The target was a bacterial NifU family protein, possibly a single domain of it.

Target sequence: MGIEILQEQLEGLKPVLDTAGRAISIVRAEGETITFKLVGFCNGCECSGSYKEGLQDLVREHCPEYSIVEFIED

Starting minibinder: SKEEQKELAERLEELLEQYKAEAEVIKENFGTDENEELLDEYIEFLDEKLEVADQGSVTKEQFQRIPDKMVIYQMKIMKFAGRALQ

Modelled complex:
Amino acid sequence: MGIEILQEQLEGLKPVLDTAGRAISIVRAEGETITFKLVGFCNGCECSGSYKEGLQDLVREHCPEYSIVEFIED
Amino acid sequence: SKEEQKELAERLEELLEQYKAEAEVIKENFGTDENEELLDEYIEFLDEKLEVADQGSVTKEQFQRIPDKMVIYQMKIMKFAGRALQ
């Protein structure tokens, strides 16, 4: 249920993410763990922590069944 | 170059206008006393950056940094407006 909201929210962020040269996708949501793939953040961007915090907040708000949030940075 | 910076300014302006229009709709339909400050802050930020883009020149650093901050604002808004985009 809640993962559909997150997918829609990521779709809504796509134009602004594309402009920044970044991408965010859900690559796994299984058990209590949800995993995001973060593309374009490895260039020493200070804001990667802010992005992760924001994604964690969205998971807590919309998909609280996933108590463990993981990130793969590409 | 001046031509490259002008092109970036035009692309940034288009992006800012799109998200400002969305933010204003969210404020009108989902604005409450509790979230009004955040929405006003975001719209003011978007207006400020629209003025920068309207000057006709935007650096590559501004072109990347502005969207990053937009994403952070959007994530805060999506906590209460996620269902509105359905």
């Amino acid at each position: 249920m809640g993962i559909e909201i997150l997918q829609e929210q990521l779709e809504g962020l796509k134009p602004v993410l594309d402009t920044a040269g970044r991408a965010i996708s859900i690559v796994r949501a299984e058990g209590e763990t949800i995993t995001f793939k973060l593309v374009g953040f490895c260039n020493g961007c200070e804001c990667s922590g802010s992005y992760k915090e924001g994604l964690q907040d969205l998971v807590r708000e919309h998909c609280p069944e996933y108590s463990i949030v993981e990130f793969i940075e590409d | 170059s001046k031509e490259e910076q002008k092109e970036l300014a035009e692309r940034l302006e288009e992006l800012l206008e799109q998200y400002k229009a969305e933010a204003e709709v969210i404020k009108e339909n989902f604005g409450t006393d509790e979230n009004e400050e955040l929405l006003d802050e975001y719209i003011e930020f978007l207006d400020e950056k629209l003025e920068v883009a309207d000057q006709g020149s935007v650096t590559k650093e501004q072109f990347q940094r502005i969207p990053d901050k937009m994403v952070i604002y959007q994530m805060k808004i999506m906590k209460f407006a996620g269902r509105a985009l359905q």

All structures and binding changes described here were predicted by computation, and none was observed in an experiment.

Carrying K79→H, the binder was predicted to interact with the target more weakly than the parent sequence (the best design so far, here the starting one). K79, in the binder's third helix, had rested against target D57, whereas histidine lay against target E61. Binder M75 also lost touch with target L58, and binder M78 lost its backbone hydrogen bonds to target Q9 and H62. A long, positively charged side chain plausibly suited these acidic neighbors better than a mostly neutral ring. The lysine stayed.

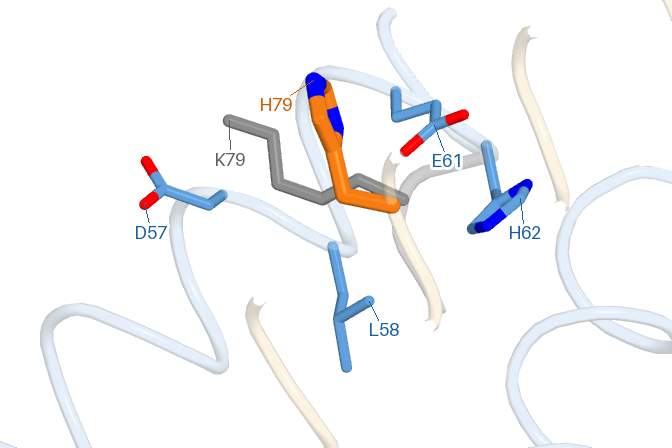
K79→H with target D57, L58, E61 and H62, showing the old side chain in gray, the new one in orange and the target's residues in blue. Only one of the repeated predictions is pictured each time, with dashes for its possible hydrogen bonds; some don't hold up in repeat predictions, and the text doesn't count them.

With I72→L engineered into the binder, the target was expected to find it an essentially unchanged partner. Both side chains lay against target S50 and Y51 from the third helix. Leucine has the same size and greasy character as isoleucine, and the position of the branch seemed to matter little. The swap was not kept.

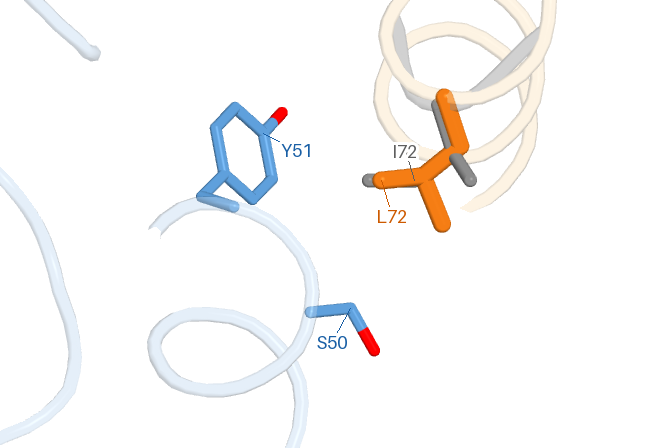
I72→L with target S50 and Y51.

The Q18→A mutant's affinity was estimated to be close to that of the parent sequence. Q18, in the binder's first helix, had only grazed target P15, and alanine made no lasting contact. The glutamine apparently contributed little, and the parent sequence stood.

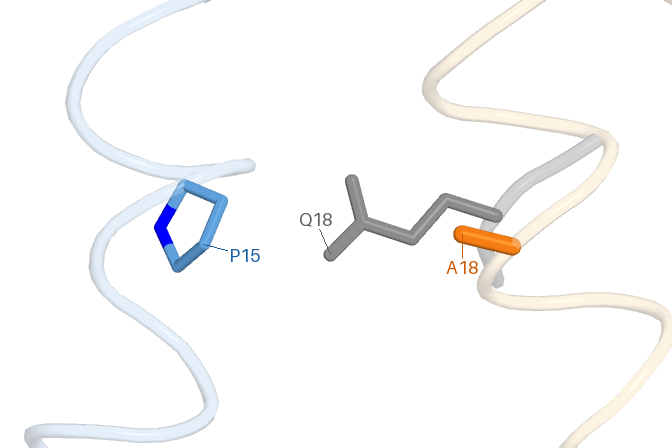
Q18→A with target P15.

The M78→Y mutant probably bound the target better, according to the prediction. Like methionine, tyrosine at this third-helix position leaned on target Q9 and L13 and kept the backbone hydrogen bonds to target Q9 and H62. The one new contact lay further along the binder, where R83 met target E8. A broad, rigid ring may have covered the Q9 and L13 surface more fully than a flexible methionine, though the unchanged partners left that an inference. This mutant became the parent sequence.

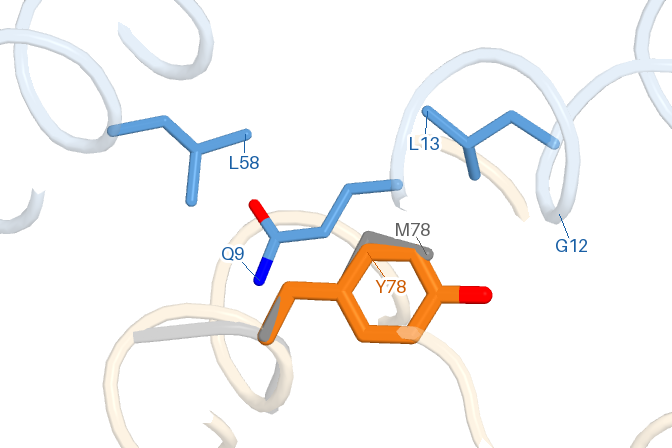
M78→Y with target Q9, G12, L13 and L58.

Carrying E24→Q, the binder formed a modelled interaction that matched that of the parent sequence. Neither side chain at this first-helix position stayed in touch with the target, so removing the charge had no evident partner to affect. E24 was retained.

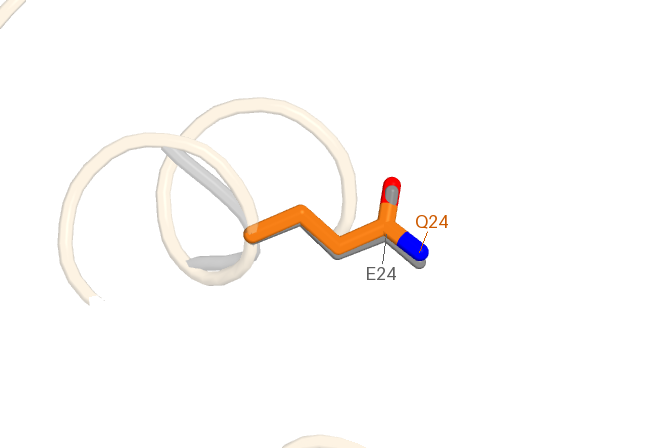
E24→Q, with no target residue near enough to be drawn.

With M75→E built in, the target was predicted to find the binder a far looser partner. M75 had reached from the third helix into a hydrophobic patch formed by target L13, G54, L55 and L58. With glutamate, the binder could not be placed reliably on the target, so there were no new contacts to examine. Burying a carboxylate among leucines would strip it of water without supplying a polar partner, a likely reason for the large loss. The swap was dropped.

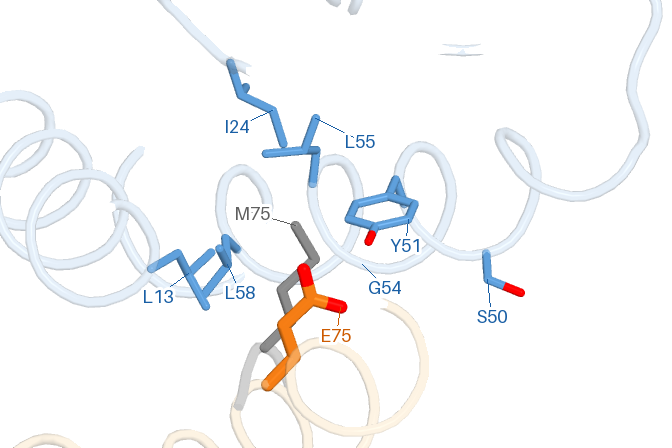
M75→E with target L13, I24, S50, Y51, G54, L55 and L58.

The affinity of the M75→T mutant was estimated to be lower than that of the parent sequence. Threonine still touched target G54 and L58 but no longer reached L13 or L55, and binder R83 parted from target E8. Together with the glutamate result, this suggested that the site needed both length and a nonpolar surface: a short, partly polar residue left it underfilled, and a charged one suited it even less. M75 remained.

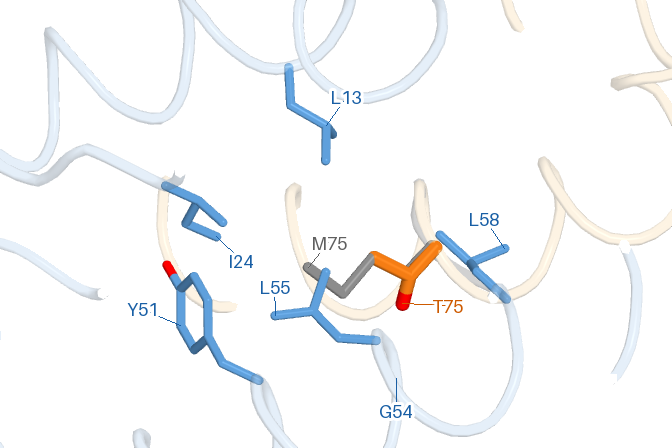
M75→T with target L13, I24, Y51, G54, L55 and L58.

The V71→D mutant was predicted to bind the target much worse. V71, one helical turn before M75, had nestled against target V16, L17 and Y51. Aspartate left the complex without any dependable arrangement. It is close to valine in size, so the likelier problem was a charge forced against aliphatic and aromatic side chains. Valine was kept.

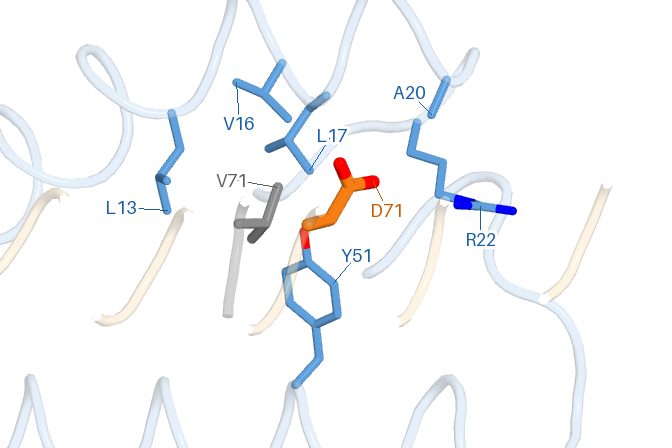
V71→D with target L13, V16, L17, A20, R22 and Y51.

Carrying K79→S, the binder made a weaker computed interaction than the parent sequence did. In this parent, which held Y78, the lysine only skimmed target D57, L58, E61 and H62, and serine did the same. The contact between binder R83 and target E8 disappeared, but the local packing explained little. Both serine and histidine gave up a full positive charge near target D57 and E61, an attraction that can act without close contact and might account for both results. K79 stayed.

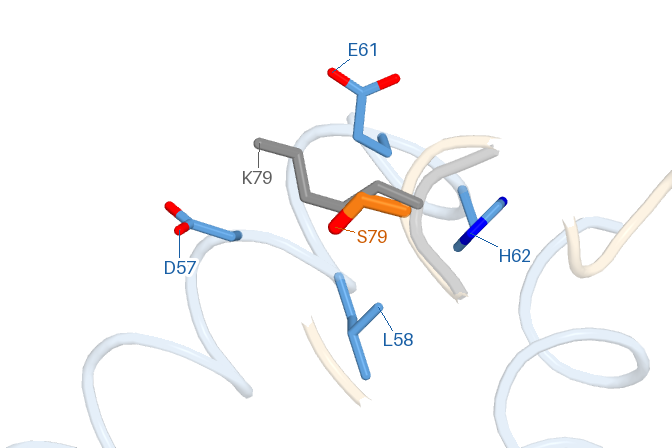
K79→S with target D57, L58, E61 and H62.

With M70→S introduced, the target was expected to find the binder a much looser partner. M70, in the third helix, had pressed against target V16, which serine scarcely reached. The effects spread to the binder's first helix: L15 lost target P15 and V16, and Y19 lost its hydrogen bond to the backbone of target G12. A new contact between binder Q64 and target A20 did not make up for this. The methionine may have helped seat the first helix as well as covering V16, and it was retained.

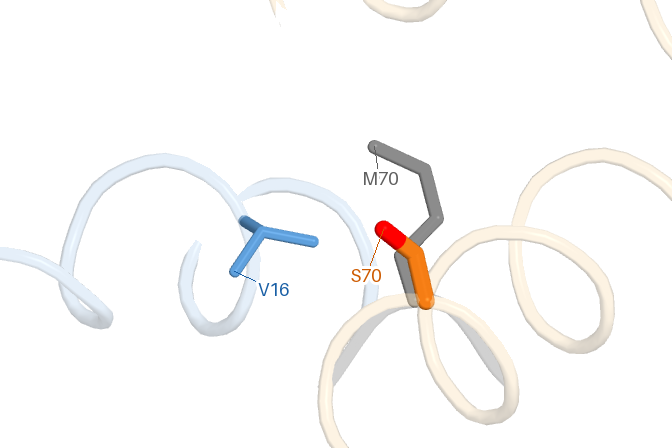
M70→S with target V16.

For the F63→T mutant, estimated affinity stayed close to that of the parent sequence. F63, in the third helix, had lain against target T19, and threonine only brushed it. Binder L15 lost target V16, and binder Y19 lost both target P15 and its hydrogen bond to the V16 backbone, while binder V71 gained target L13. The aromatic ring thus seemed dispensable, and the interface could evidently shift somewhat at little predicted cost. The parent sequence was left as it was.

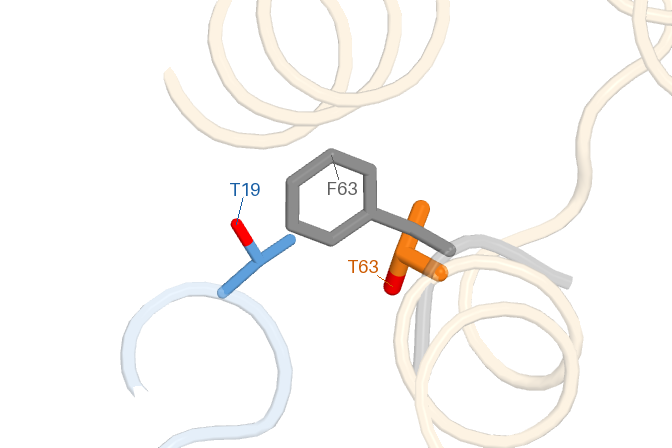
F63→T with target T19.

The M70→W mutant bound the target far worse in the model. Tryptophan kept methionine's contact with target V16, and binder V71 and Y78 gained target L13 and L58, respectively. In the first helix, however, binder L15 lost target V16, and binder Y19 lost target P15 and its hydrogen bond to the V16 backbone. The bulky ring may have crowded that helix, but F63→T had shed the same contacts harmlessly, so they did not explain the size of the drop. The swap was discarded.

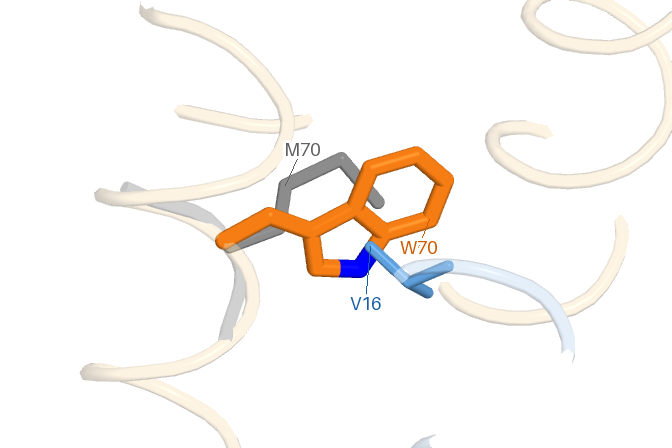
M70→W with target V16.

Carrying I72→M, the binder had a predicted interaction on a par with that of the parent sequence. Methionine lay against target S50 and Y51 just as isoleucine had, and binder G82 added a backbone hydrogen bond to target Q9 without a clear benefit. As with leucine, a medium-sized hydrophobic side chain seemed sufficient here, whatever its shape. I72 remained.

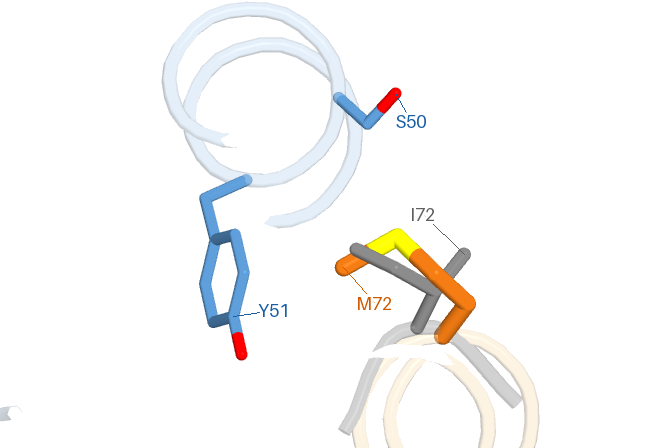
I72→M with target S50 and Y51.

With M70→G engineered in, the target was predicted to find the binder a far looser partner. Glycine gave up methionine's contact with target V16 altogether. Binder Y19 lost target P15 and binder P67 lost target A20, although binder Q64 picked up A20 and binder V71 picked up target L13. Glycine also tends to destabilize helices, but that could not account for tryptophan's result. The reading that fitted serine, tryptophan and glycine alike was a space that needed a nonpolar side chain of about methionine's size. M70 stayed.

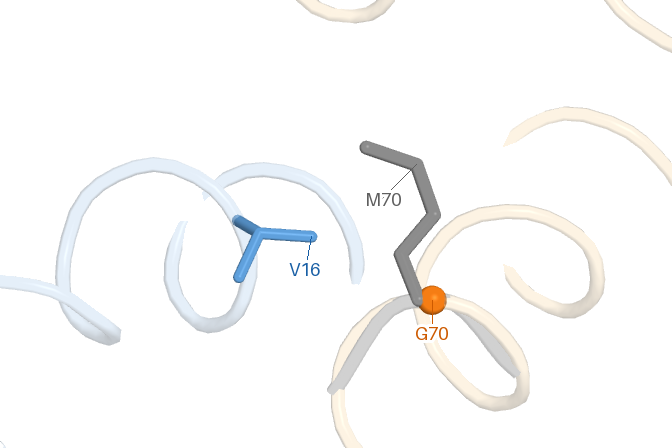
M70→G with target V16.

The P67→L mutant's affinity was estimated to be higher than that of the parent sequence. P67, in the third helix, had touched target T19 and A20. Leucine kept both and also reached target V16, although binder R83 lost its contact with target E8. The longer side chain plausibly extended the hydrophobic cover already provided by binder M70 and V71, and replacing proline restored a backbone amide that may have steadied the helix. The swap joined M78→Y in the new parent sequence.

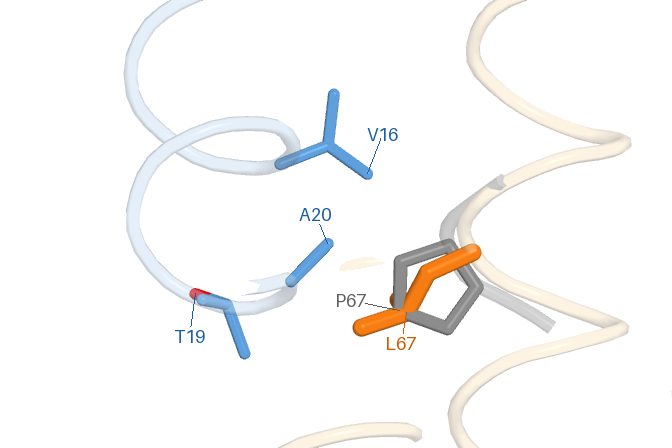
P67→L with target V16, T19 and A20.

The N35→L mutant probably bound the target worse, going by the prediction. Position 35 lay in the binder's second helix, and neither asparagine nor leucine made a persistent contact with the target. The contacts offered no explanation, though an effect on the binder's own fold was possible. N35 was kept.

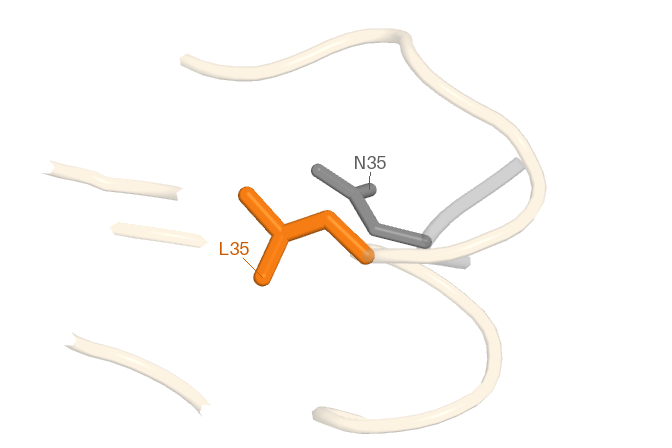
N35→L, with no target residue close enough to be shown.

Carrying L15→V, the binder formed a computed interaction about as strong as that of the parent sequence. From the first helix, L15 had spanned target P15, V16 and T19, whereas the shorter valine reached only V16. Binder Q18 came to rest against target P15, and binder G82 gained a backbone hydrogen bond to target Q9. These gains may have offset the loss, or the contact with V16 may have been the one that mattered. The swap was not adopted.

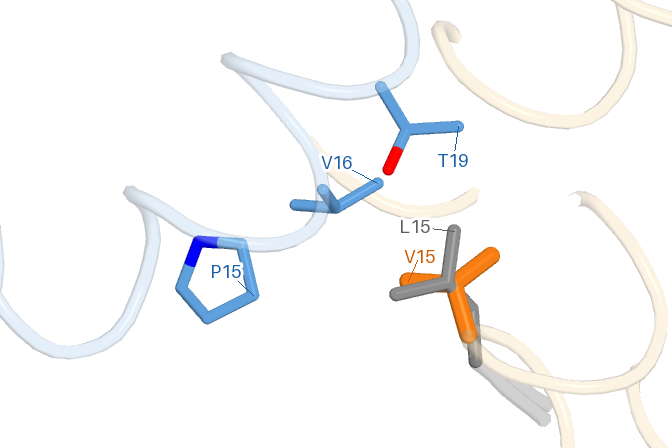
L15→V with target P15, V16 and T19.

The best design overall was M78→Y/P67→L, which had a confidently modelled interface and was predicted to bind far better than the starting minibinder.

Final sequence: SKEEQKELAERLEELLEQYKAEAEVIKENFGTDENEELLDEYIEFLDEKLEVADQGSVTKEQFQRILDKMVIYQMKIYKFAGRALQ

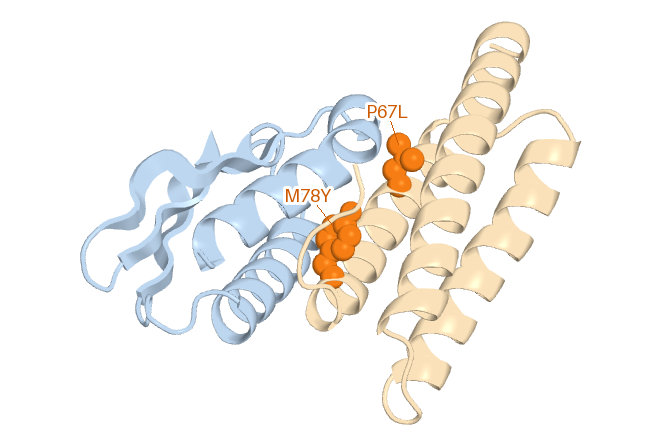
The whole final complex, with the target in pale blue, the binder in pale orange and the side chains that differ from the start as orange spheres.

Taken together, the predictions favored a binder that laid a well-fitted hydrophobic stripe, mainly from its third helix, across the target's helical face. Binder position 75 wanted a long nonpolar side chain for target L13, G54, L55 and L58, and position 71 a hydrophobic one such as valine for target V16, L17 and Y51. Methionine was preferred at position 70, against target V16. At either end of the stripe, leucine at 67 covered target V16, T19 and A20, and tyrosine at 78 covered target Q9 and L13. Lysine was favored at 79, near the target's acidic D57 and E61.

Polar contacts bordered this core in the final model. Binder D68 formed a salt bridge with target R22 and a hydrogen bond with Y51, and binder R83 formed a salt bridge with target E8. Binder R11 hydrogen-bonded to target T19, binder Y19 to the backbone of target G12 and V16, and binder Q64 to the backbone of target A20. None of these binder residues was swapped, so their individual worth remained untested.

The predictions left latitude at binder position 72, where isoleucine, leucine and methionine served alike, and tolerated the swaps tried at 15, 18, 24 and 63. They argued most strongly against an acidic residue at 71 or 75 and against a much smaller or much bulkier one at 70. They also disfavored a short, polar side chain at 75, removal of the positive charge at 79 and, for reasons the interface did not reveal, leucine at 35.